# Shaping a nanobody against a tail terminator

The target is a tail terminator protein, or possibly one domain of it. Its site combines a helix, the loop that follows, a short strand and a loop bearing an arginine.

Target sequence: MTNTPANAVTREAAWLTTFGDGLPALLKANGGPWDVIQAYMPRTPAAQKTQLYVLRRRWQTDRLSIGRRLPSYHFHLVAYWPIGATTTGTQIAETEQAAFDNALYLLVQRIEGFATDHSHGGRFLSVAEAPPTTVIDVEYGDPAHAISAGFLTATVTYTADDQDYTA

Starting nanobody: QVQLQESGGGLVQAGGSLRLSCAASGRTSSIFMTGWFRQAPGKEREFVAAIDWDIDKTNYADSVKGRFTISRDNAKNTVYLQMNSLKPEDTAVYYCAALGLTDNYSFESYWGQGTQVTVSS

Here is the predicted structure of the unmutated complex.
């Protein structure tokens, strides 16, 4: 299946939901920490759910030859982690911050595919391996504002490199 | 929505074979992955085998590699788990699970009710 900018987002989001490949499962139904994983952001984030939204920040293409292009998709994942309104707000908030760290770590481990498969199940040529020192960037939102707003937030960015054959 | 129905469980002697079936109904064209999990009494549910229809790939837990085979019949919307050389430690409730695309953007996980497999020594 040839990737376009739109289906690249959907295919990466789908891959994040899969299981049984030796990488951490992410969906709660499959044993991970995320209630929601989907392509693109909804108008309003879901209430009281751990949520991961897959966006494309930009994409570009280079021409390798007359019949081949090398597209790159720069994914931008937006994470929301609810801070529960429970009996002990301060301790609950700290506990949720630690849980969020762990959930993001599992996400990074899965995206890297280290020592298993950097193609995300063959959906792309290579993901999170862009030379020479490409890394997955995790940037947290301001925890003071997030705690008062009821969600911790973070963004995760990385690049998928692909190739496209045209006749 | 998608409904999954397991069948084929039962009692079998160690070294024997059993074939589980998982029949899908409803919006089955949205399914892109189907797999099997198992849960023994007092243990966490664990992954057994999966088939990813989008990339035509099968995966197995190390504990069942070489003994179990997952396959599908697209015409019948059914996925099979052939279990050979069964051991007492394979005793568990086996669950069928599927991933479906609910629209172009959202994903759902579907689960069956489970079928008991008991392997006697």
């Amino acid at each position: 299946m040839t990737n376009t900018p739109a289906n690249a987002v959907t295919r990466e989001a789908a891959w994040l939901t899969t299981f049984g490949d030796g990488l951490p499962a992410l969906l709660k139904a499959n044993g991970g920490p995320w209630d929601v994983i989907q392509a693109y952001m909804p108008r309003t984030p879901a209430a009281q759910k751990t949520q991961l939204y897959v966006l494309r920040r930009r994409w570009q293409t280079d021409r390798l030859s007359i019949g081949r292009r090398l597209p790159s998709y720069h994914f931008h994942l937006v994470a929301y982690w609810p801070i529960g309104a429970t009996t002990t707000g301060t301790q609950i908030a700290e506990t949720e911050q630690a849980a969020f760290d762990n959930a993001l770590y599992l996400l990074v481990q899965r995206i890297e595919g280290f020592a298993t498969d950097h193609s995300h199940g063959g959906r792309f040529l290579s993901v999170a391996e862009a030379p020479p020192t490409t890394v997955i960037d995790v940037e947290y939102g301001d925890p003071a504002h997030a705690i008062s707003a009821g969600f911790l937030t973070a963004t995760v960015t990385y690049t998928a490199d692909d190739q496209d054959y045209t006749a | 929505q998608v409904q999954l129905q397991e069948s084929g469980g039962g009692l079998v002697q160690a070294g024997g074979s059993l074939r589980l079936s998982c029949a899908a109904s409803g919006r089955t064209s949205s399914i892109f992955m189907t797999g099997w999990f198992r849960q023994a009494p007092g243990k966490e549910r664990e992954f057994v085998a999966a088939i990813d229809w989008d990339i035509d790939k099968t995966n197995y837990a190390d504990s069942v590699k070489g003994r179990f085979t997952i396959s599908r019949d697209n015409a019948k919307n059914t996925v099979y788990l052939q279990m050979n050389s069964l051991k007492p430690e394979d005793t568990a409730v086996y669950y069928c699970a599927a991933l479906g695309l609910t629209d172009n953007y959202s994903f759902e996980s579907y689960w069956g009710q489970g079928t008991q497999v008991t392997v006697s020594s």

None of these binders has been made or assayed, so all structures and binding effects are predictions. Numbering is sequential along each chain, not by an antibody scheme. Each variant is built on the template, the best design so far, and replaces it only by improving on it.

## The CDR2 and CDR3 contacts

Problem: Do Asn59 to Asp in CDR2 and Tyr105 to Arg in CDR3 compromise binding relative to the starting template?

Solution: Yes, predicted binding suffers badly. Asn59 rests against target Gly20, while Tyr105 lies against target Ala39 and Tyr40 and shares a backbone hydrogen bond with that alanine. The variant cannot be placed reliably, and neither substitution can be singled out.

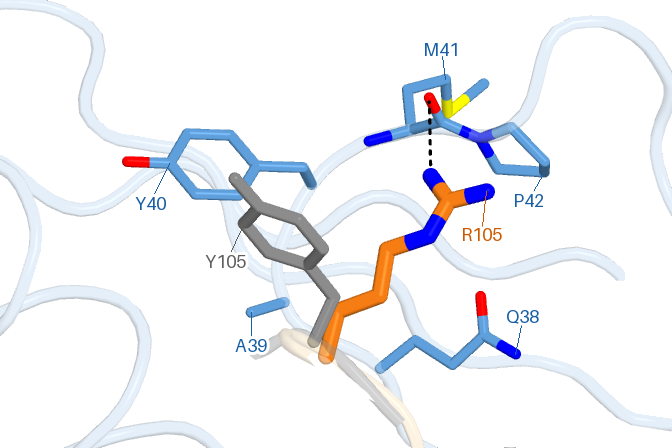
Tyr105 to Arg, old side chain gray and new orange, with target Gln38, Ala39 and Tyr40 in blue. In every panel, a dashed line is a polar contact in that particular model; the text follows the consensus of the predictions, so the two can differ.

Problem: May I ask whether Ile55 to Val with Ser106 to Glu is bad news for binding?

Solution: No, the prediction is good news, and both enter the template. Ile55 leans on target Gly121, whereas valine only grazes that loop. Glu106 trades serine's hydrogen bond to target Gln38 for packing. Binder Phe107 gains a backbone hydrogen bond with target Ile37, so better strand pairing may contribute.

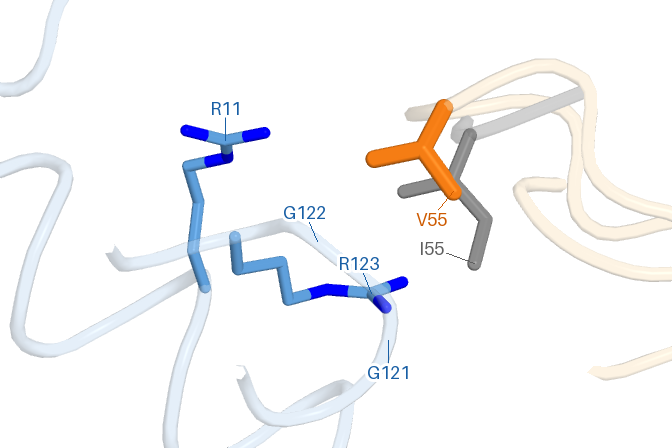
Ile55 to Val, with target Arg11, Gly121, Gly122 and Arg123.

Problem: Indicate whether Leu99 to Met in CDR3 raises, lowers or preserves binding.

Solution: It preserves predicted binding, so leucine stays. Leucine touches target Thr17, Thr18 and Phe19. Methionine keeps only the phenylalanine contact, but its similarly greasy chain apparently suffices.

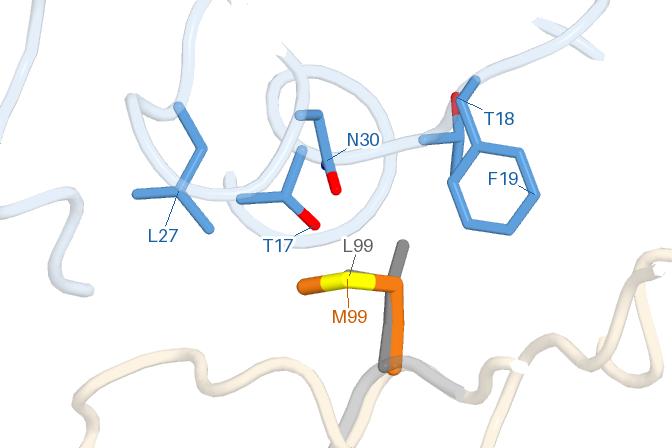
Leu99 to Met, with target Thr17, Thr18 and Phe19.

Problem: I need a binder at least as good as the template. Does Phe107 to Val with Ser109 to Leu clear that bar?

Solution: Yes, it is predicted to surpass it, and both are carried forward. Val107 gives up the ring's packing on target Ala13, Ala14, Ile37 and Gln38, but keeps target Thr17 and the backbone bond. Leu109 replaces a hydrogen bond to target Asn30 with packing against target Phe19, Ala29 and Asn30. Either change could supply the gain.

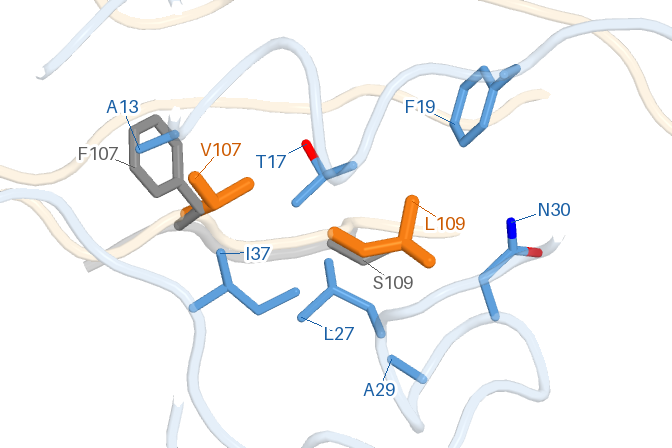
Phe107 to Val and Ser109 to Leu, with target Thr17, Phe19, Ala29, Asn30 and Ile37.

Problem: Does Leu99 to Asp compromise binding relative to the template?

Solution: Yes, the predicted loss is large, and no dependable binding arrangement emerges. Burying a charge where leucine meets target Thr17, Thr18 and Phe19 probably costs too much.

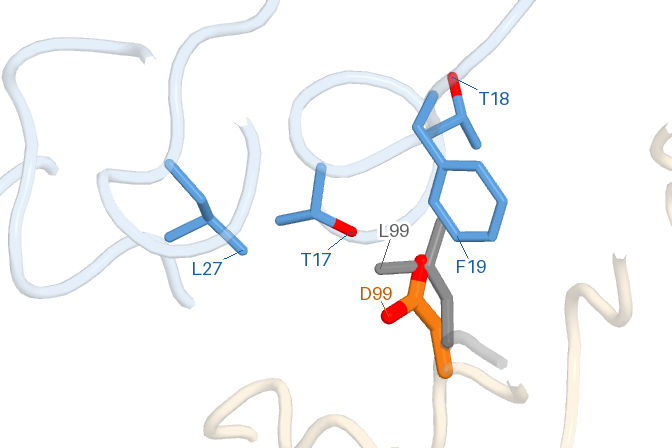
Leu99 to Asp, with target Thr17, Thr18 and Phe19.

Problem: If you don't mind my asking, is Glu106 to His bad news for binding?

Solution: No, the prediction is neither good nor bad, and glutamate stays. Glutamate lies against target Val36 and Gln38. Histidine contacts only the glutamine, adding a hydrogen bond without net benefit.

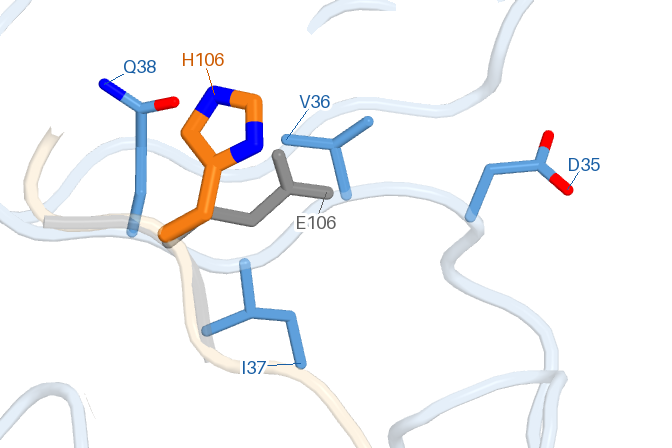
Glu106 to His, with target Val36 and Gln38.

Problem: Indicate whether Glu108 to Thr raises, lowers or preserves binding.

Solution: It preserves modelled binding, and the template stands. Neither side chain holds a lasting target contact, which likely explains the indifference.

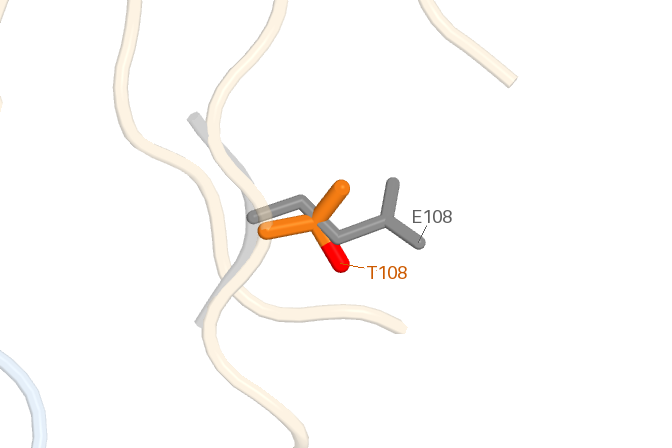
Glu108 to Thr, with no target residue near enough to draw.

Problem: I need to at least match the template. Does Leu109 to Trp manage that?

Solution: No, it is predicted to fall far short, with no reliable fit. The bulky indole probably cannot occupy leucine's space beside target Phe19, Ala29 and Asn30.

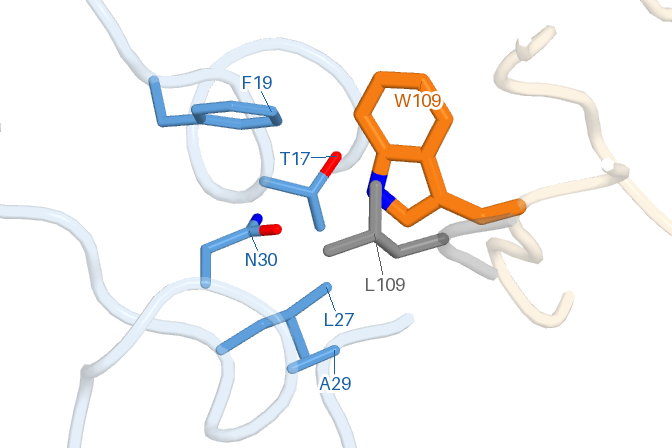
Leu109 to Trp, with target Phe19, Ala29 and Asn30.

## Around target Phe19, the helix and the strand

Problem: Does Gly35 to Ala in CDR1 compromise binding?

Solution: No, it is predicted to match the template, which keeps glycine. The added methyl meets target Phe19, which glycine only brushes, but binder Ala50 loses its contact with that ring. The effects may cancel.

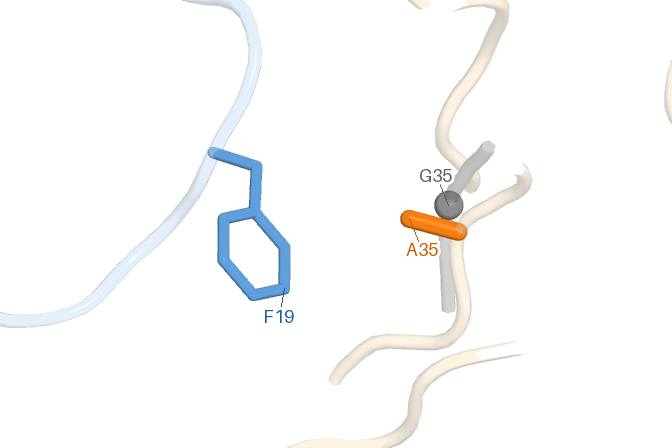
Gly35 to Ala, with target Phe19.

Problem: May I ask whether Tyr105 to Lys with Glu106 to Gly is bad news?

Solution: No, expected binding is about level, and neither is kept. Lys105 loses tyrosine's contacts with target Thr10 and Tyr40 but retains packing and the backbone bond with target Ala39. Gly106 sheds packing on target Val36 and Gln38. This stretch may depend mainly on its backbone.

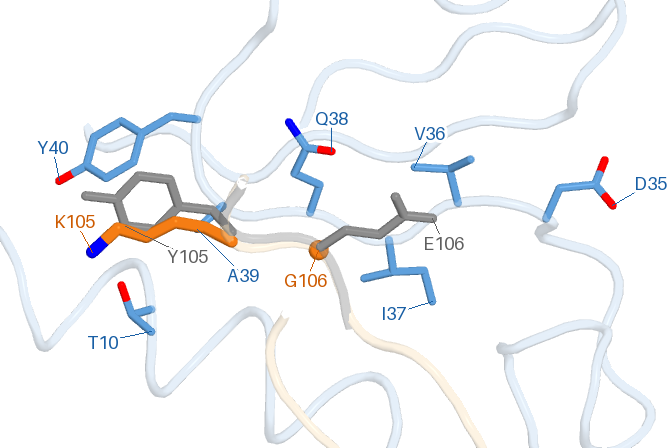
Tyr105 to Lys and Glu106 to Gly, with target Thr10, Val36, Gln38, Ala39 and Tyr40.

Problem: Indicate whether Thr34 to Val with Leu99 to Ile raises, lowers or preserves binding.

Solution: The pair lowers predicted binding and is dropped. Binder position 34 still skims target Phe19, and isoleucine keeps leucine's partners, so these contacts do not explain the loss.

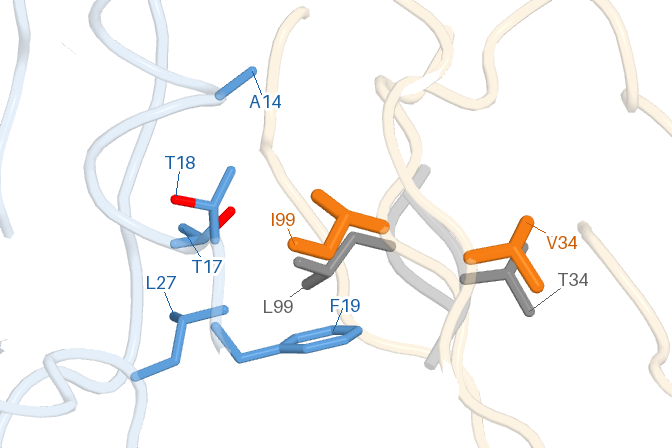
Thr34 to Val and Leu99 to Ile, with target Thr17, Thr18 and Phe19.

Problem: I need a binder no worse than the template. Does Leu101 to Phe in CDR3 qualify?

Solution: Yes, it surpasses it in predicted binding and becomes the template. Leucine reaches only target Thr10, while phenylalanine also covers target Ala13 and Ala14. Those small side chains plausibly offer the ring a flat, nonpolar seat on the helix.

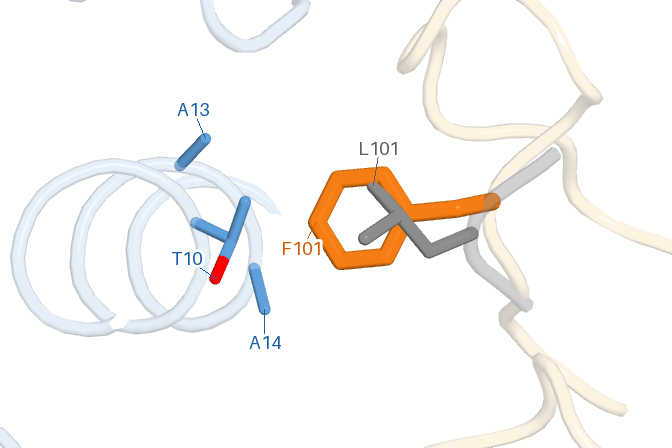
Leu101 to Phe, with target Thr10, Ala13 and Ala14.

Problem: Does Ala50 to Phe in CDR2 compromise binding?

Solution: Yes, it compromises computed binding. The ring keeps alanine's contact with target Phe19 and adds target Gly20, where binder Asn59 switches from packing to hydrogen bonding. Crowding may outweigh the extra contact.

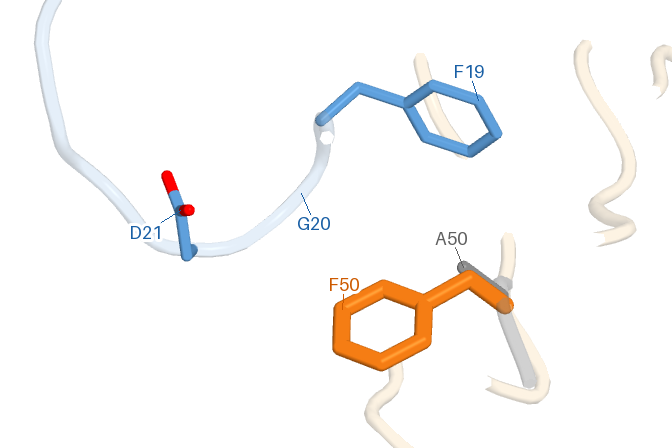
Ala50 to Phe, with target Phe19, Gly20 and Asp21.

Problem: Might I ask whether Leu99 to Glu is bad news for binding?

Solution: Yes, the prediction is bad news. Glutamate keeps leucine's packing on target Thr17 and Phe19 and hydrogen bonds to target Thr17 and Asn30, while binder Leu109 loses that asparagine. The new bonds probably fail to repay the burial of a charge.

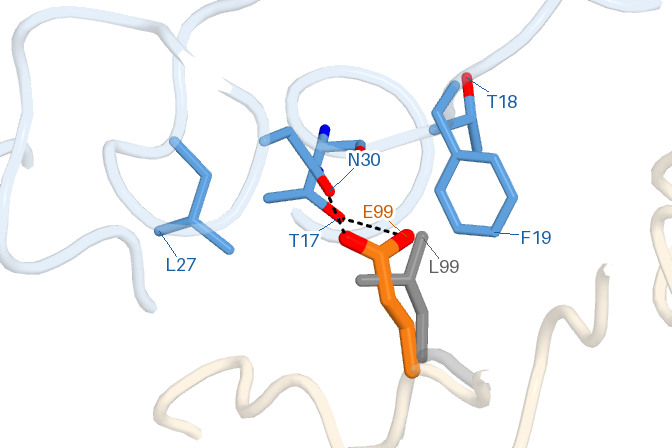
Leu99 to Glu, with target Thr17, Phe19 and Asn30.

Problem: Indicate whether Glu106 to Arg raises, lowers or preserves binding.

Solution: It preserves predicted binding, and glutamate stays. Both residues lie against target Val36 and Gln38, suggesting that charge matters little here.

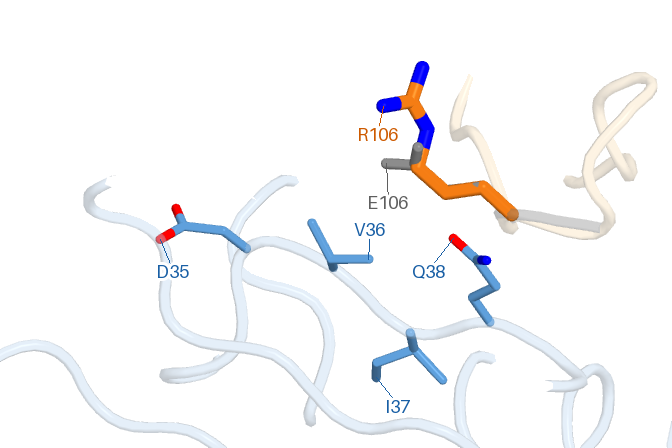
Glu106 to Arg, with target Asp35, Val36 and Gln38.

## CDR1 and the interface rim

Problem: I need to at least equal the template. Does Phe32 to Arg with Thr34 to Asn clear that bar?

Solution: No, predicted binding falls far short. Arg32 still meets target Ala14, and Asn34 still grazes target Phe19. A charge may suit the helix less than a ring does, or asparagine may disturb CDR1, but the contacts do not settle it.

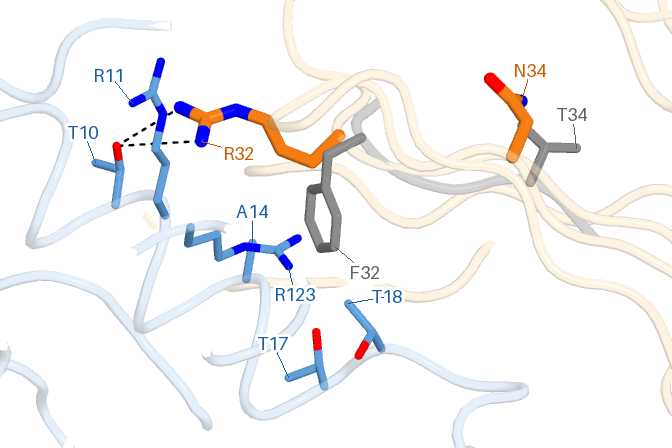
Phe32 to Arg and Thr34 to Asn, with target Arg11, Ala14, Thr18 and Arg123.

Problem: Do Trp53 to Leu and Leu109 to Ala compromise binding?

Solution: No, they are predicted to match the template, which stands. Neither residue at binder position 53 engages the target steadily. Ala109 gives up leucine's packing on target Ala29 and Asn30, so that packing may be dispensable.

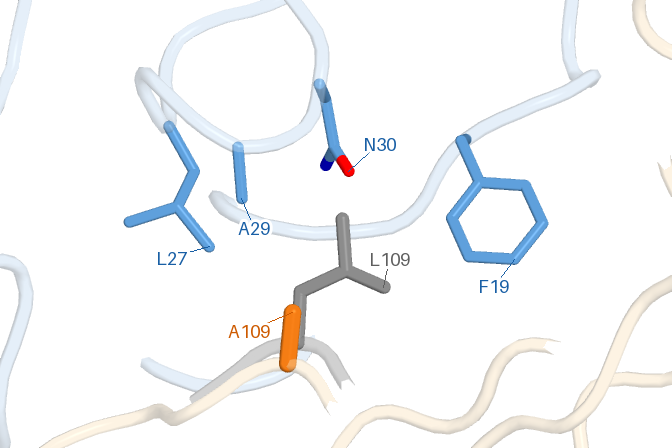
Leu109 to Ala, with target Phe19, Ala29 and Asn30.

Problem: May I ask whether Met33 to Phe with Thr34 to Ala is bad news?

Solution: No, the predicted effect is neutral, and neither is kept. Phenylalanine covers target Thr18 and Phe19 as methionine does, apparently filling the same hydrophobic role. Ala34 loses only a glancing contact with target Phe19.

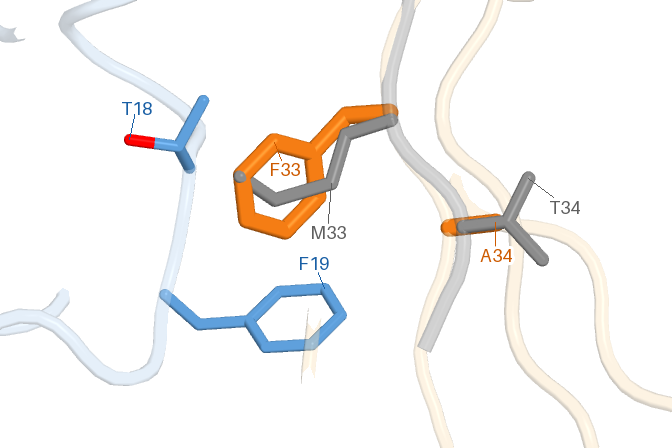
Met33 to Phe and Thr34 to Ala, with target Thr18 and Phe19.

## The whole interface

The best design carries Ile55 to Val, Leu101 to Phe, Ser106 to Glu, Phe107 to Val and Ser109 to Leu. It is predicted to bind far better than the start, with a confidently modelled interface.

Final sequence: QVQLQESGGGLVQAGGSLRLSCAASGRTSSIFMTGWFRQAPGKEREFVAAIDWDVDKTNYADSVKGRFTISRDNAKNTVYLQMNSLKPEDTAVYYCAALGFTDNYEVELYWGQGTQVTVSS

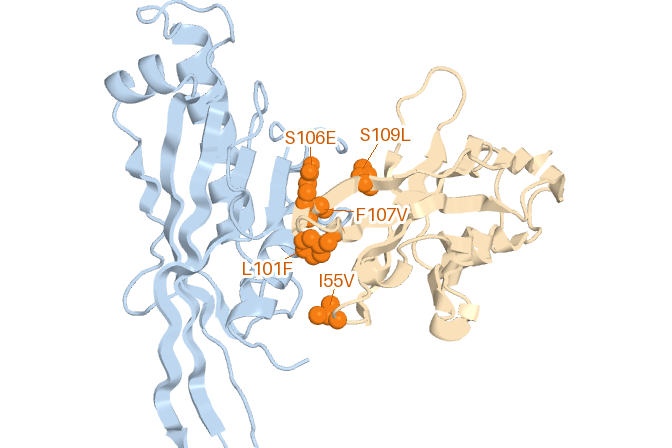
The final complex, with the target pale blue, the binder pale orange and side chains that differ from the start as orange spheres.

The predictions favor a nonpolar cradle for target Phe19, formed by binder Met33, Phe37, Phe47, Ala50 and Leu99. Leucine or methionine suits position 99, and alanine beats phenylalanine at 50. Over the target helix, they favor an aromatic ring at binder position 101, with Phe32 retained.

Binder positions 105 and 107 hold the target strand through backbone hydrogen bonds, while 106 accepts varied side chains. The model also has salt bridges from binder Asp52 and Asp54 to target Arg123, binder Asp54 to target Arg11, and binder Lys57 to target Asp117, though no variant tests them.

The predictions disfavor acidic residues at binder position 99, phenylalanine at 50 and tryptophan at 109. They also disfavor Asp59 with Arg105, Val34 with Ile99, and Arg32 with Asn34, although the blame within each binder pair remains unresolved.